The target is the C-terminal cupin domain of a type II phosphomannose isomerase from Pseudomonadota. The site lies mostly on its beta strands, where hydrophobic side chains are bordered by polar and charged ones.

Target sequence: MANTYKRGDKDNRPWGTWEVLDAGDNFCVKRICVTPGNILSLQSHNFRSEHWIIVKGEAVVTLGEEKIVKKADESVYIPVKTKHRIQNDTKENMEFIEIQTGDNLDENDIIRYEDVYGRTK

Starting minibinder, 74 residues: MEEEEEEDETASVAAFIELAERLARRALRDGDEEALEEALEYFRRQPNKRLSRIAERVALILYEVFKERRGAKQ

This is the structural model for those sequences.
């Protein structure tokens, strides 16, 4: 079944937290906090794009084959089918707003590359 | 039904979201609810109604987030 996030949904993860600020059939807005030194999985999506806006701290963003440092108030667009990852290399919390858009926001629309790149030779 | 043609070049989702972000920041900078309302009105007039509603809701959320962050800086 399709994943249906609703405003107020949230969770604690080993790398930090996320909270849904608003959601509909074709979009989802999350506030995401990444604690110091943590890194999220390298992933891509076939049916959604994402827009990230840094609102606190500083992030290292992987976009395709590029790494880009983004500071508070800076943003990045992640097209469909584009590898992406965000990491917090600092000693302070980093927060960003993730805006997902697309015709299909199924939670299963995810390809994770972390094990392919780091542990599977 | 003169509205049936598929003239909609792929409306750039990125462009709509970037505009929503820019307009939310401008509304906060100007300290003016009228500026925010003007931004929302602009989105309501766009022909792609699904994308326009998304942009409108995103602009509202971003305005609130940016406003909250400004207050939190102390």

All structures and binding effects described here are computed, and none has been measured.

The binder rests helices 1 and 3 on the site, with its Ile17, Val58, Leu62 and Val65 covering a patch formed by target Ile53, Ile97 and Ile99. Each mutant is made from the running best and compared with it, and its replacements carry forward only if it takes over.

In helix 1, the first mutant changes Glu18 to Met and Glu21 to Pro. Glu18 grazes target His51, and Glu21 rests against target Ile53. The pair is predicted to weaken binding greatly. Met18 brushes target Ser75 and Pro21 still meets Ile53, but binder Val13 and Phe66 lose contacts. Proline lacks the backbone NH that a helix uses for hydrogen bonding, so distortion is a plausible cause.

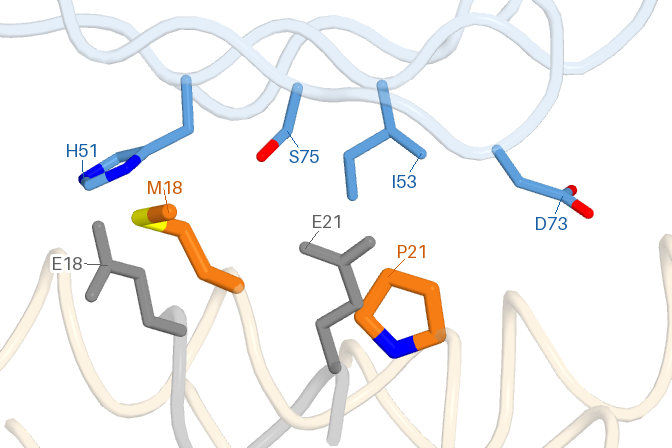
Glu21 to Pro and Glu18 to Met, with old side chains gray, new ones orange, and target His51, Ile53, Asp73 and Ser75 blue. Each close-up shows one of several predicted models, with close polar atoms joined by dashes; the text counts only contacts that most of the models share.

Next come Glu21 to Ala, Arg57 to Leu and Val58 to Phe. Glu21 touches target Ile53; in helix 3, Arg57 lies on target Phe27 and forms a salt bridge with Asp22, while Val58 meets target Ile99. The calculation strongly disfavors this mutant. No reliable pose emerges, so crowding by phenylalanine and loss of the charge pair remain guesses.

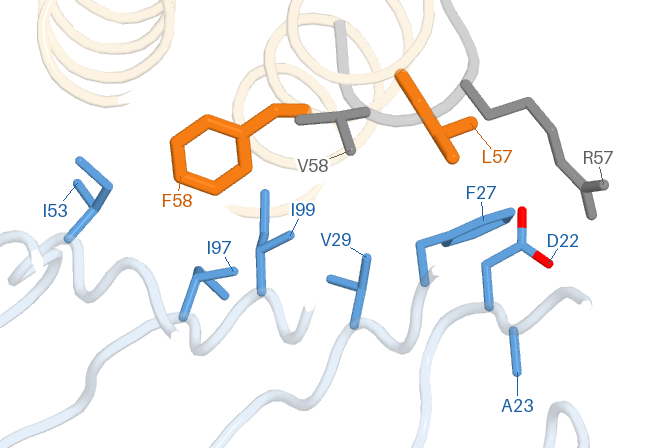
Val58 to Phe and Arg57 to Leu, with target Asp22, Phe27 and Ile99.

Arg57 to Lys revisits that salt-bridging position, alongside Ile61 to Thr, where isoleucine contacts target Leu21 and Asp22. Predicted binding is about the same, and the starting design stays. Lys57 keeps Phe27 but loses both the bridge and a close approach to positively charged target Arg7, effects that may cancel. Thr61 sits against target Leu21 and Val29.

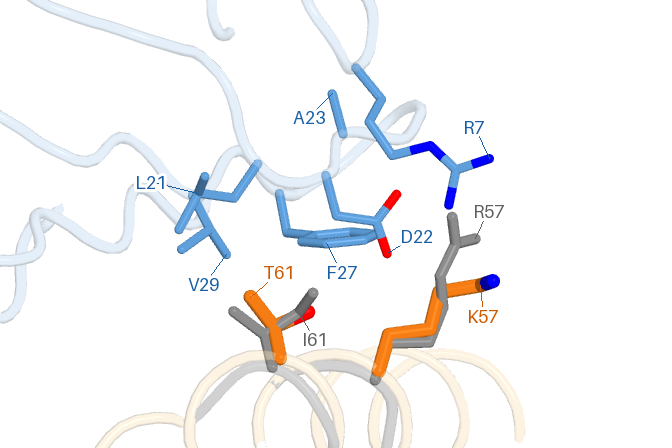
Ile61 to Thr and Arg57 to Lys, with target Arg7, Leu21, Asp22, Phe27 and Val29.

Glu21 to Ser shortens the side chain over target Ile53, while Ile54 to His alters a helix 3 contact with target Asn26 and Phe27. This mutant is expected to be a much weaker binder. His54 retains both partners, but Ser21 hardly reaches Ile53, and binder Leu62 loses it. Poorer coverage of Ile53 could be responsible, as could the more polar histidine.

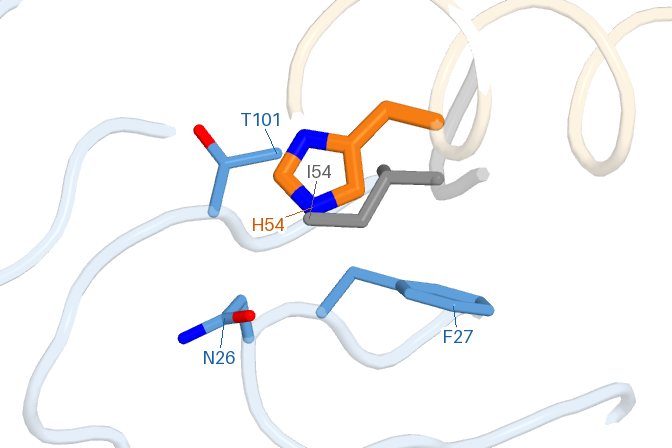
Ile54 to His, with target Asn26, Phe27 and Thr101.

Val13 to Met changes the helix 1 residue against target Thr101, and Ile61 to Val trims the one against target Leu21 and Asp22. The modelled interface improves, giving a new running best. Both positions keep their partners; binder Arg57 gains a hydrogen bond to the backbone of target Ala23, while binder Arg50 leaves target Asn26. Flexible methionine may fit better, or the smaller valine may let helix 3 settle.

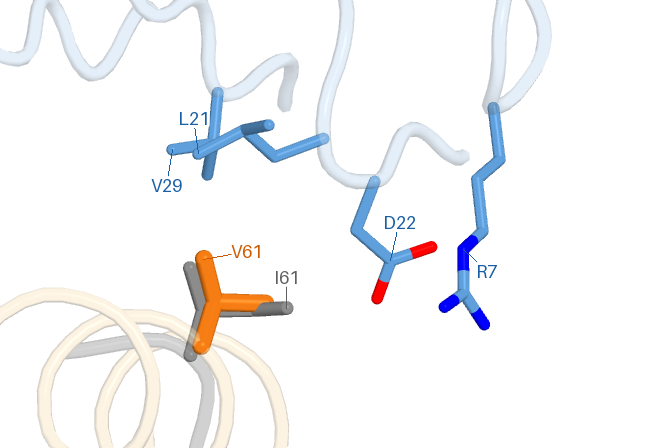
Ile61 to Val, with target Leu21, Asp22 and Val29.

The next mutant makes Thr10 to Arg and Tyr63 to Phe. Thr10, in helix 1, skims target Ser49 and Tyr77, whereas Tyr63, in helix 3, has no lasting target contact. The pair is expected to enhance affinity and carries forward. Arg10 now lies against target Val80, perhaps because its long hydrocarbon stem extends the interface. Phe63 stays out of contact, though it could help within the binder.

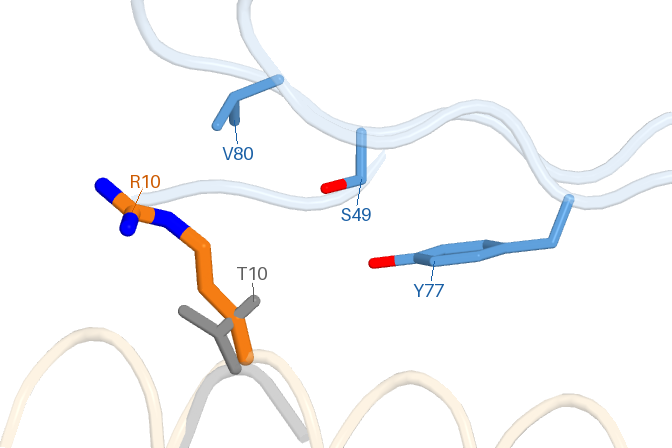
Thr10 to Arg, with target Ser49, Tyr77 and Val80.

Ala14 to Gly removes a methyl group that touches target Tyr77; Ala15 to Arg and Arg70 to Lys change residues without regular target partners. Binding is predicted to weaken. None of the new residues engages the target, binder Arg10 loses Val80, and binder Arg69 loses its hydrogen bond to the backbone of target Val55. Glycine probably costs both packing and helix stability.

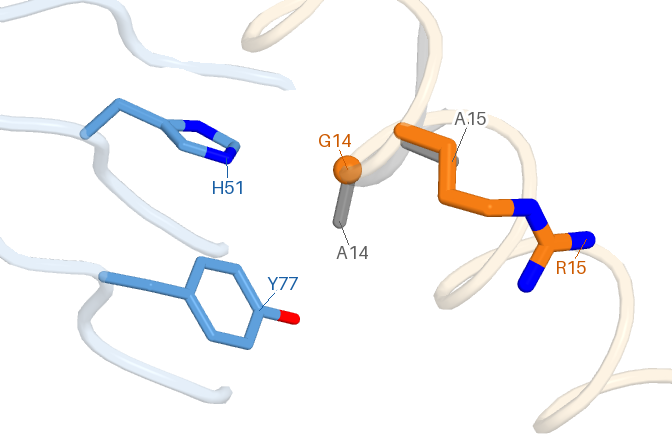
Ala14 to Gly and Ala15 to Arg, with target His51 and Tyr77.

Ile17 to Ala, Glu18 to Tyr and Arg25 to Pro all fall in helix 1. On the target, Ile17 covers His51, Ile99 and Thr101, Glu18 grazes His51, and Arg25 forms a salt bridge with Asp73. The modelled interface deteriorates sharply. Ala17 and Tyr18 make no consistent contact, Pro25 touches Asp73 without a charge pair, and the pose shifts to put binder Phe16 on His51 and Ile99. Lost hydrophobic bulk and a helical proline are both likely contributors.

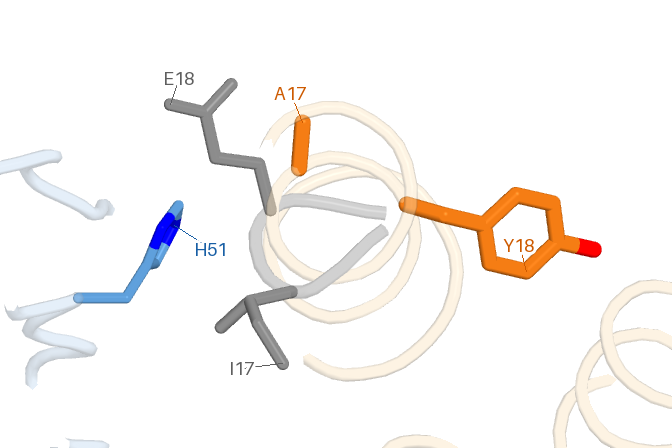
Ile17 to Ala and Glu18 to Tyr near target His51, with the old binder overlaid on the new pose.

Met13 to Lys places a charge at the contact with target Thr101. Glu21 to Met removes one from a residue that touches target Ile53 and, in this running best, hydrogen bonds to target Ser75. The calculation disfavors the combination. Lys13 trades its packing for a salt bridge with target Asp103, and Met21 spreads over target His51, Ile53 and Ile99 without the hydrogen bond. The new contacts apparently do not repay those lost.

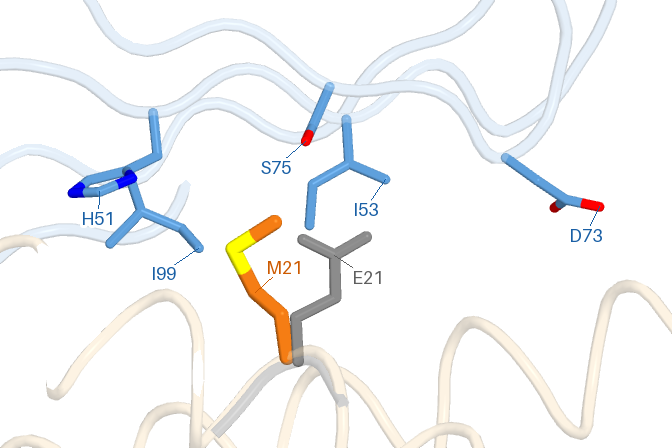
Glu21 to Met, with target His51, Ile53, Ser75 and Ile99.

Ile17 to Met unbranches the side chain over target His51, Ile99 and Thr101, and Phe66 to Tyr adds a hydroxyl to the helix 3 ring on target Ile53. Together they are expected to reduce affinity substantially. Met17 and binder Leu62 both lose Ile99, and Tyr66 only skims target Ile53 and Val55. The hydrophobic patch seems sensitive to shape, even between chemically similar residues.

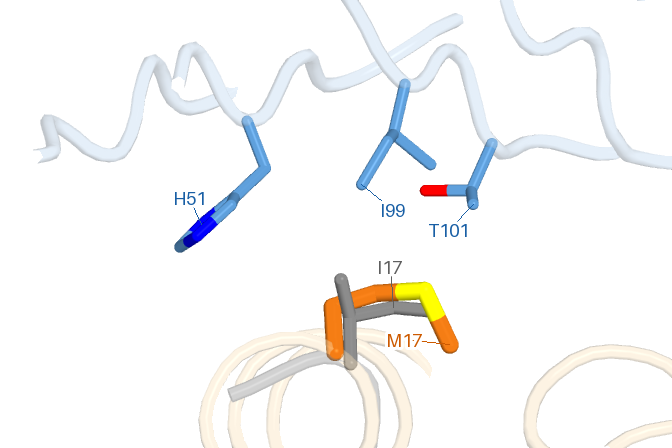
Ile17 to Met, with target His51, Ile99 and Thr101.

Helix 3 then receives Arg50 to Leu, Leu62 to Phe and Val65 to Ala. Arg50 pairs with target Asp103, Leu62 spans target Ile53, Ile97 and Ile99, and Val65 meets Ile97. A far weaker binder is expected. The model cannot place it reliably, so a clash at 62, a cavity at 65 and the missing charge are only possibilities.

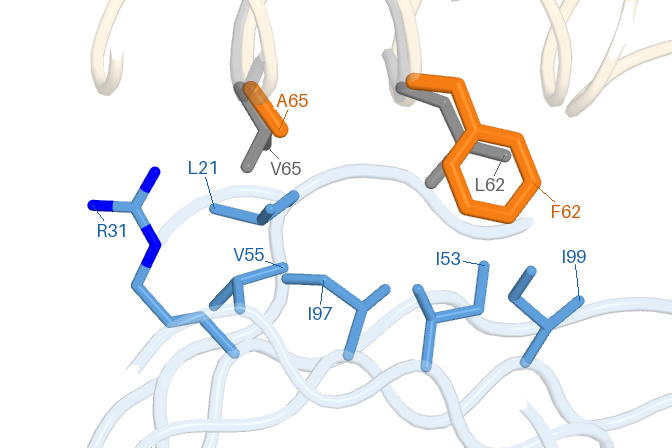
Leu62 to Phe and Val65 to Ala overlaid on the earlier pose, with target Ile53, Ile97 and Ile99.

Ala14 to Arg enlarges the residue beside target Tyr77, and Leu62 to Gln makes the one on the isoleucine patch polar. The calculation has no clear preference, so neither is kept. Arg14 reaches target His51 as well as Tyr77, while Gln62 retains only target Ile99. A gain on one helix may offset a loss on the other.

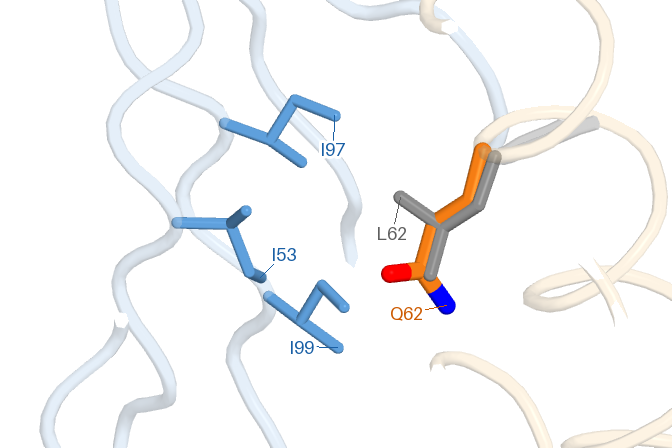
Leu62 to Gln, with target Ile53, Ile97 and Ile99.

Met13 to Ala and Ala14 to Gly shrink the neighbours touching target Thr101 and Tyr77, respectively. They are predicted to weaken binding. Both contacts become marginal, and binder Arg69 leaves target Val55 for a salt bridge with target Glu95, close to the like charge of target Lys56. Reduced packing and a more flexible helix offer a likely explanation.

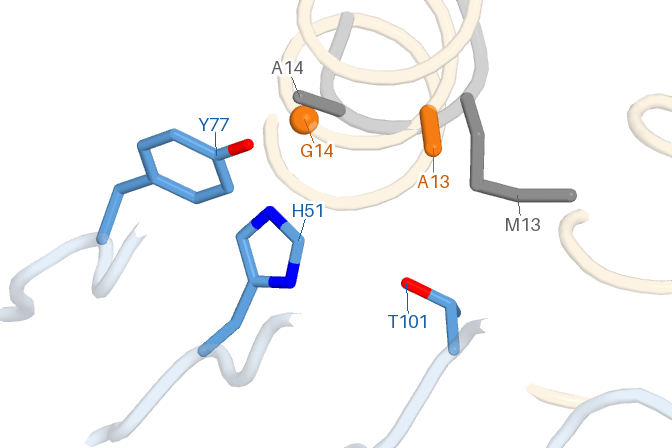
Ala14 to Gly and Met13 to Ala, with target His51, Tyr77 and Thr101.

Glu21 to Asp shortens the partner of target Ile53 and Ser75, while Arg25 to Asp reverses the charge facing target Asp73. This mutant is heavily disfavored by the calculation. Neither aspartate holds a contact, and binder Arg10, Ala14 and Ile17 lose packing too. Shorter reach and repulsion from Asp73 may loosen much of helix 1.

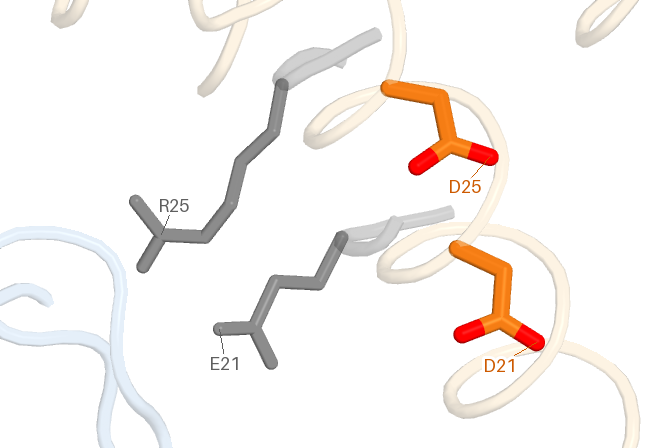
Glu21 to Asp and Arg25 to Asp, with the old binder overlaid on the new pose and no target residue near enough to draw.

Glu2 to Ser in the opening loop, Glu6 to Arg in helix 1 and Leu60 to Glu in helix 3 alter residues with no persistent target contact. The mutant is expected to be a stronger binder and becomes the running best. The new residues have no regular partners either, so contacts do not explain the gain.

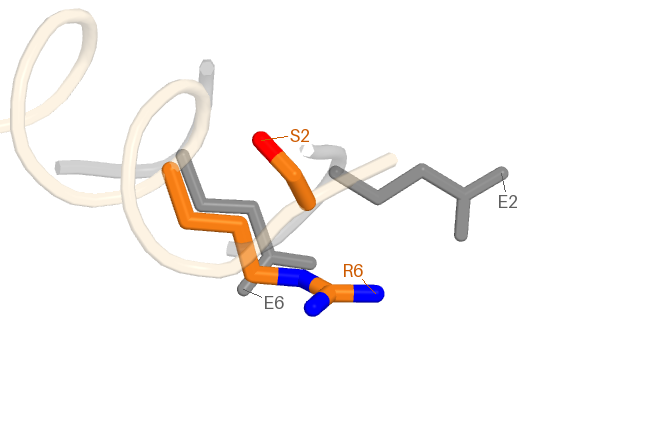
Glu2 to Ser and Glu6 to Arg, with no target residue near enough to draw.

Asp8 to Glu changes a helix 1 residue outside the interface, and Glu21 to Ile changes the one resting on target Ile53. Predicted affinity is essentially unchanged, and the running best stands. Ile21 preserves that contact; binder Arg25 gains a hydrogen bond to the backbone of target Asp73, while binder Arg69 loses packing against target Val55. Position 21 may depend more on fit than on negative charge.

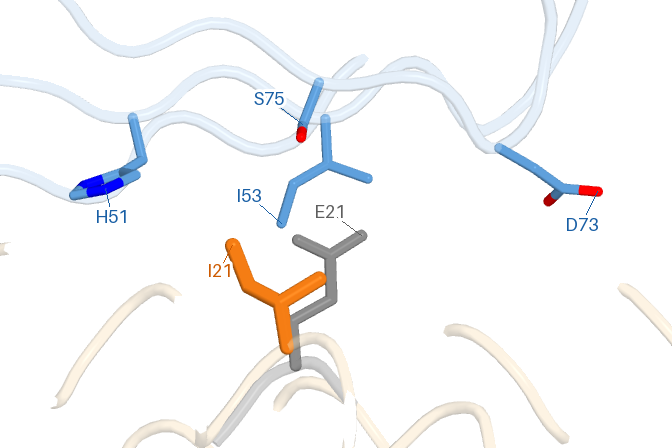
Glu21 to Ile, with target His51, Ile53, Asp73 and Ser75.

The best design overall combines Glu2 to Ser, Glu6 to Arg, Thr10 to Arg, Val13 to Met, Leu60 to Glu, Ile61 to Val and Tyr63 to Phe. It is expected to be a much stronger binder than the start.

Final sequence: MSEEEREDERASMAAFIELAERLARRALRDGDEEALEEALEYFRRQPNKRLSRIAERVAEVLFEVFKERRGAKQ

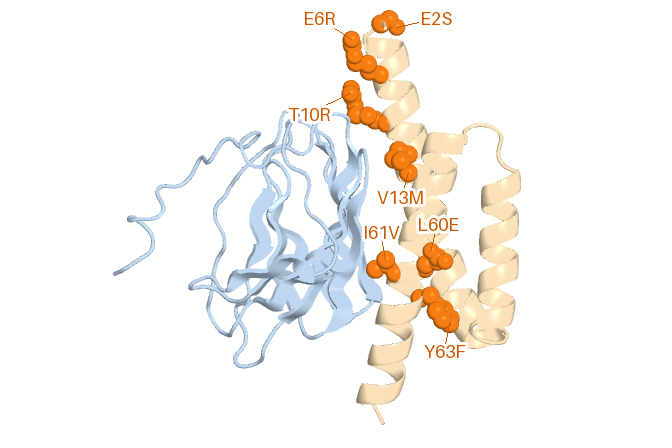
The final complex, with the target pale blue, the binder pale orange and side chains that differ from the start as orange spheres.

Against this target, the predictions favor two intact helices with closely fitted hydrophobic side chains. Binder Ile17, Val58, Leu62, Val65 and Phe66 cover the isoleucine patch, joined by glutamate or isoleucine at 21, while binder Ile54 and Val61 meet target Phe27 and Leu21. Helix 1 does well with Arg10 on target Val80, Met13 on target Thr101, and at least a methyl group at 14 for target Tyr77. Around this core, the favored design pairs its Arg25, Arg57 and Glu68 with target Asp73, Asp22 and Arg31, respectively.

The calculations disfavor mutants with proline in helix 1, glycine at 14, alanine or methionine at 17, short side chains at 21, a negative charge at 25, or phenylalanine at 58 or 62. Because every mutant combines replacements, each of these single-position preferences remains an inference.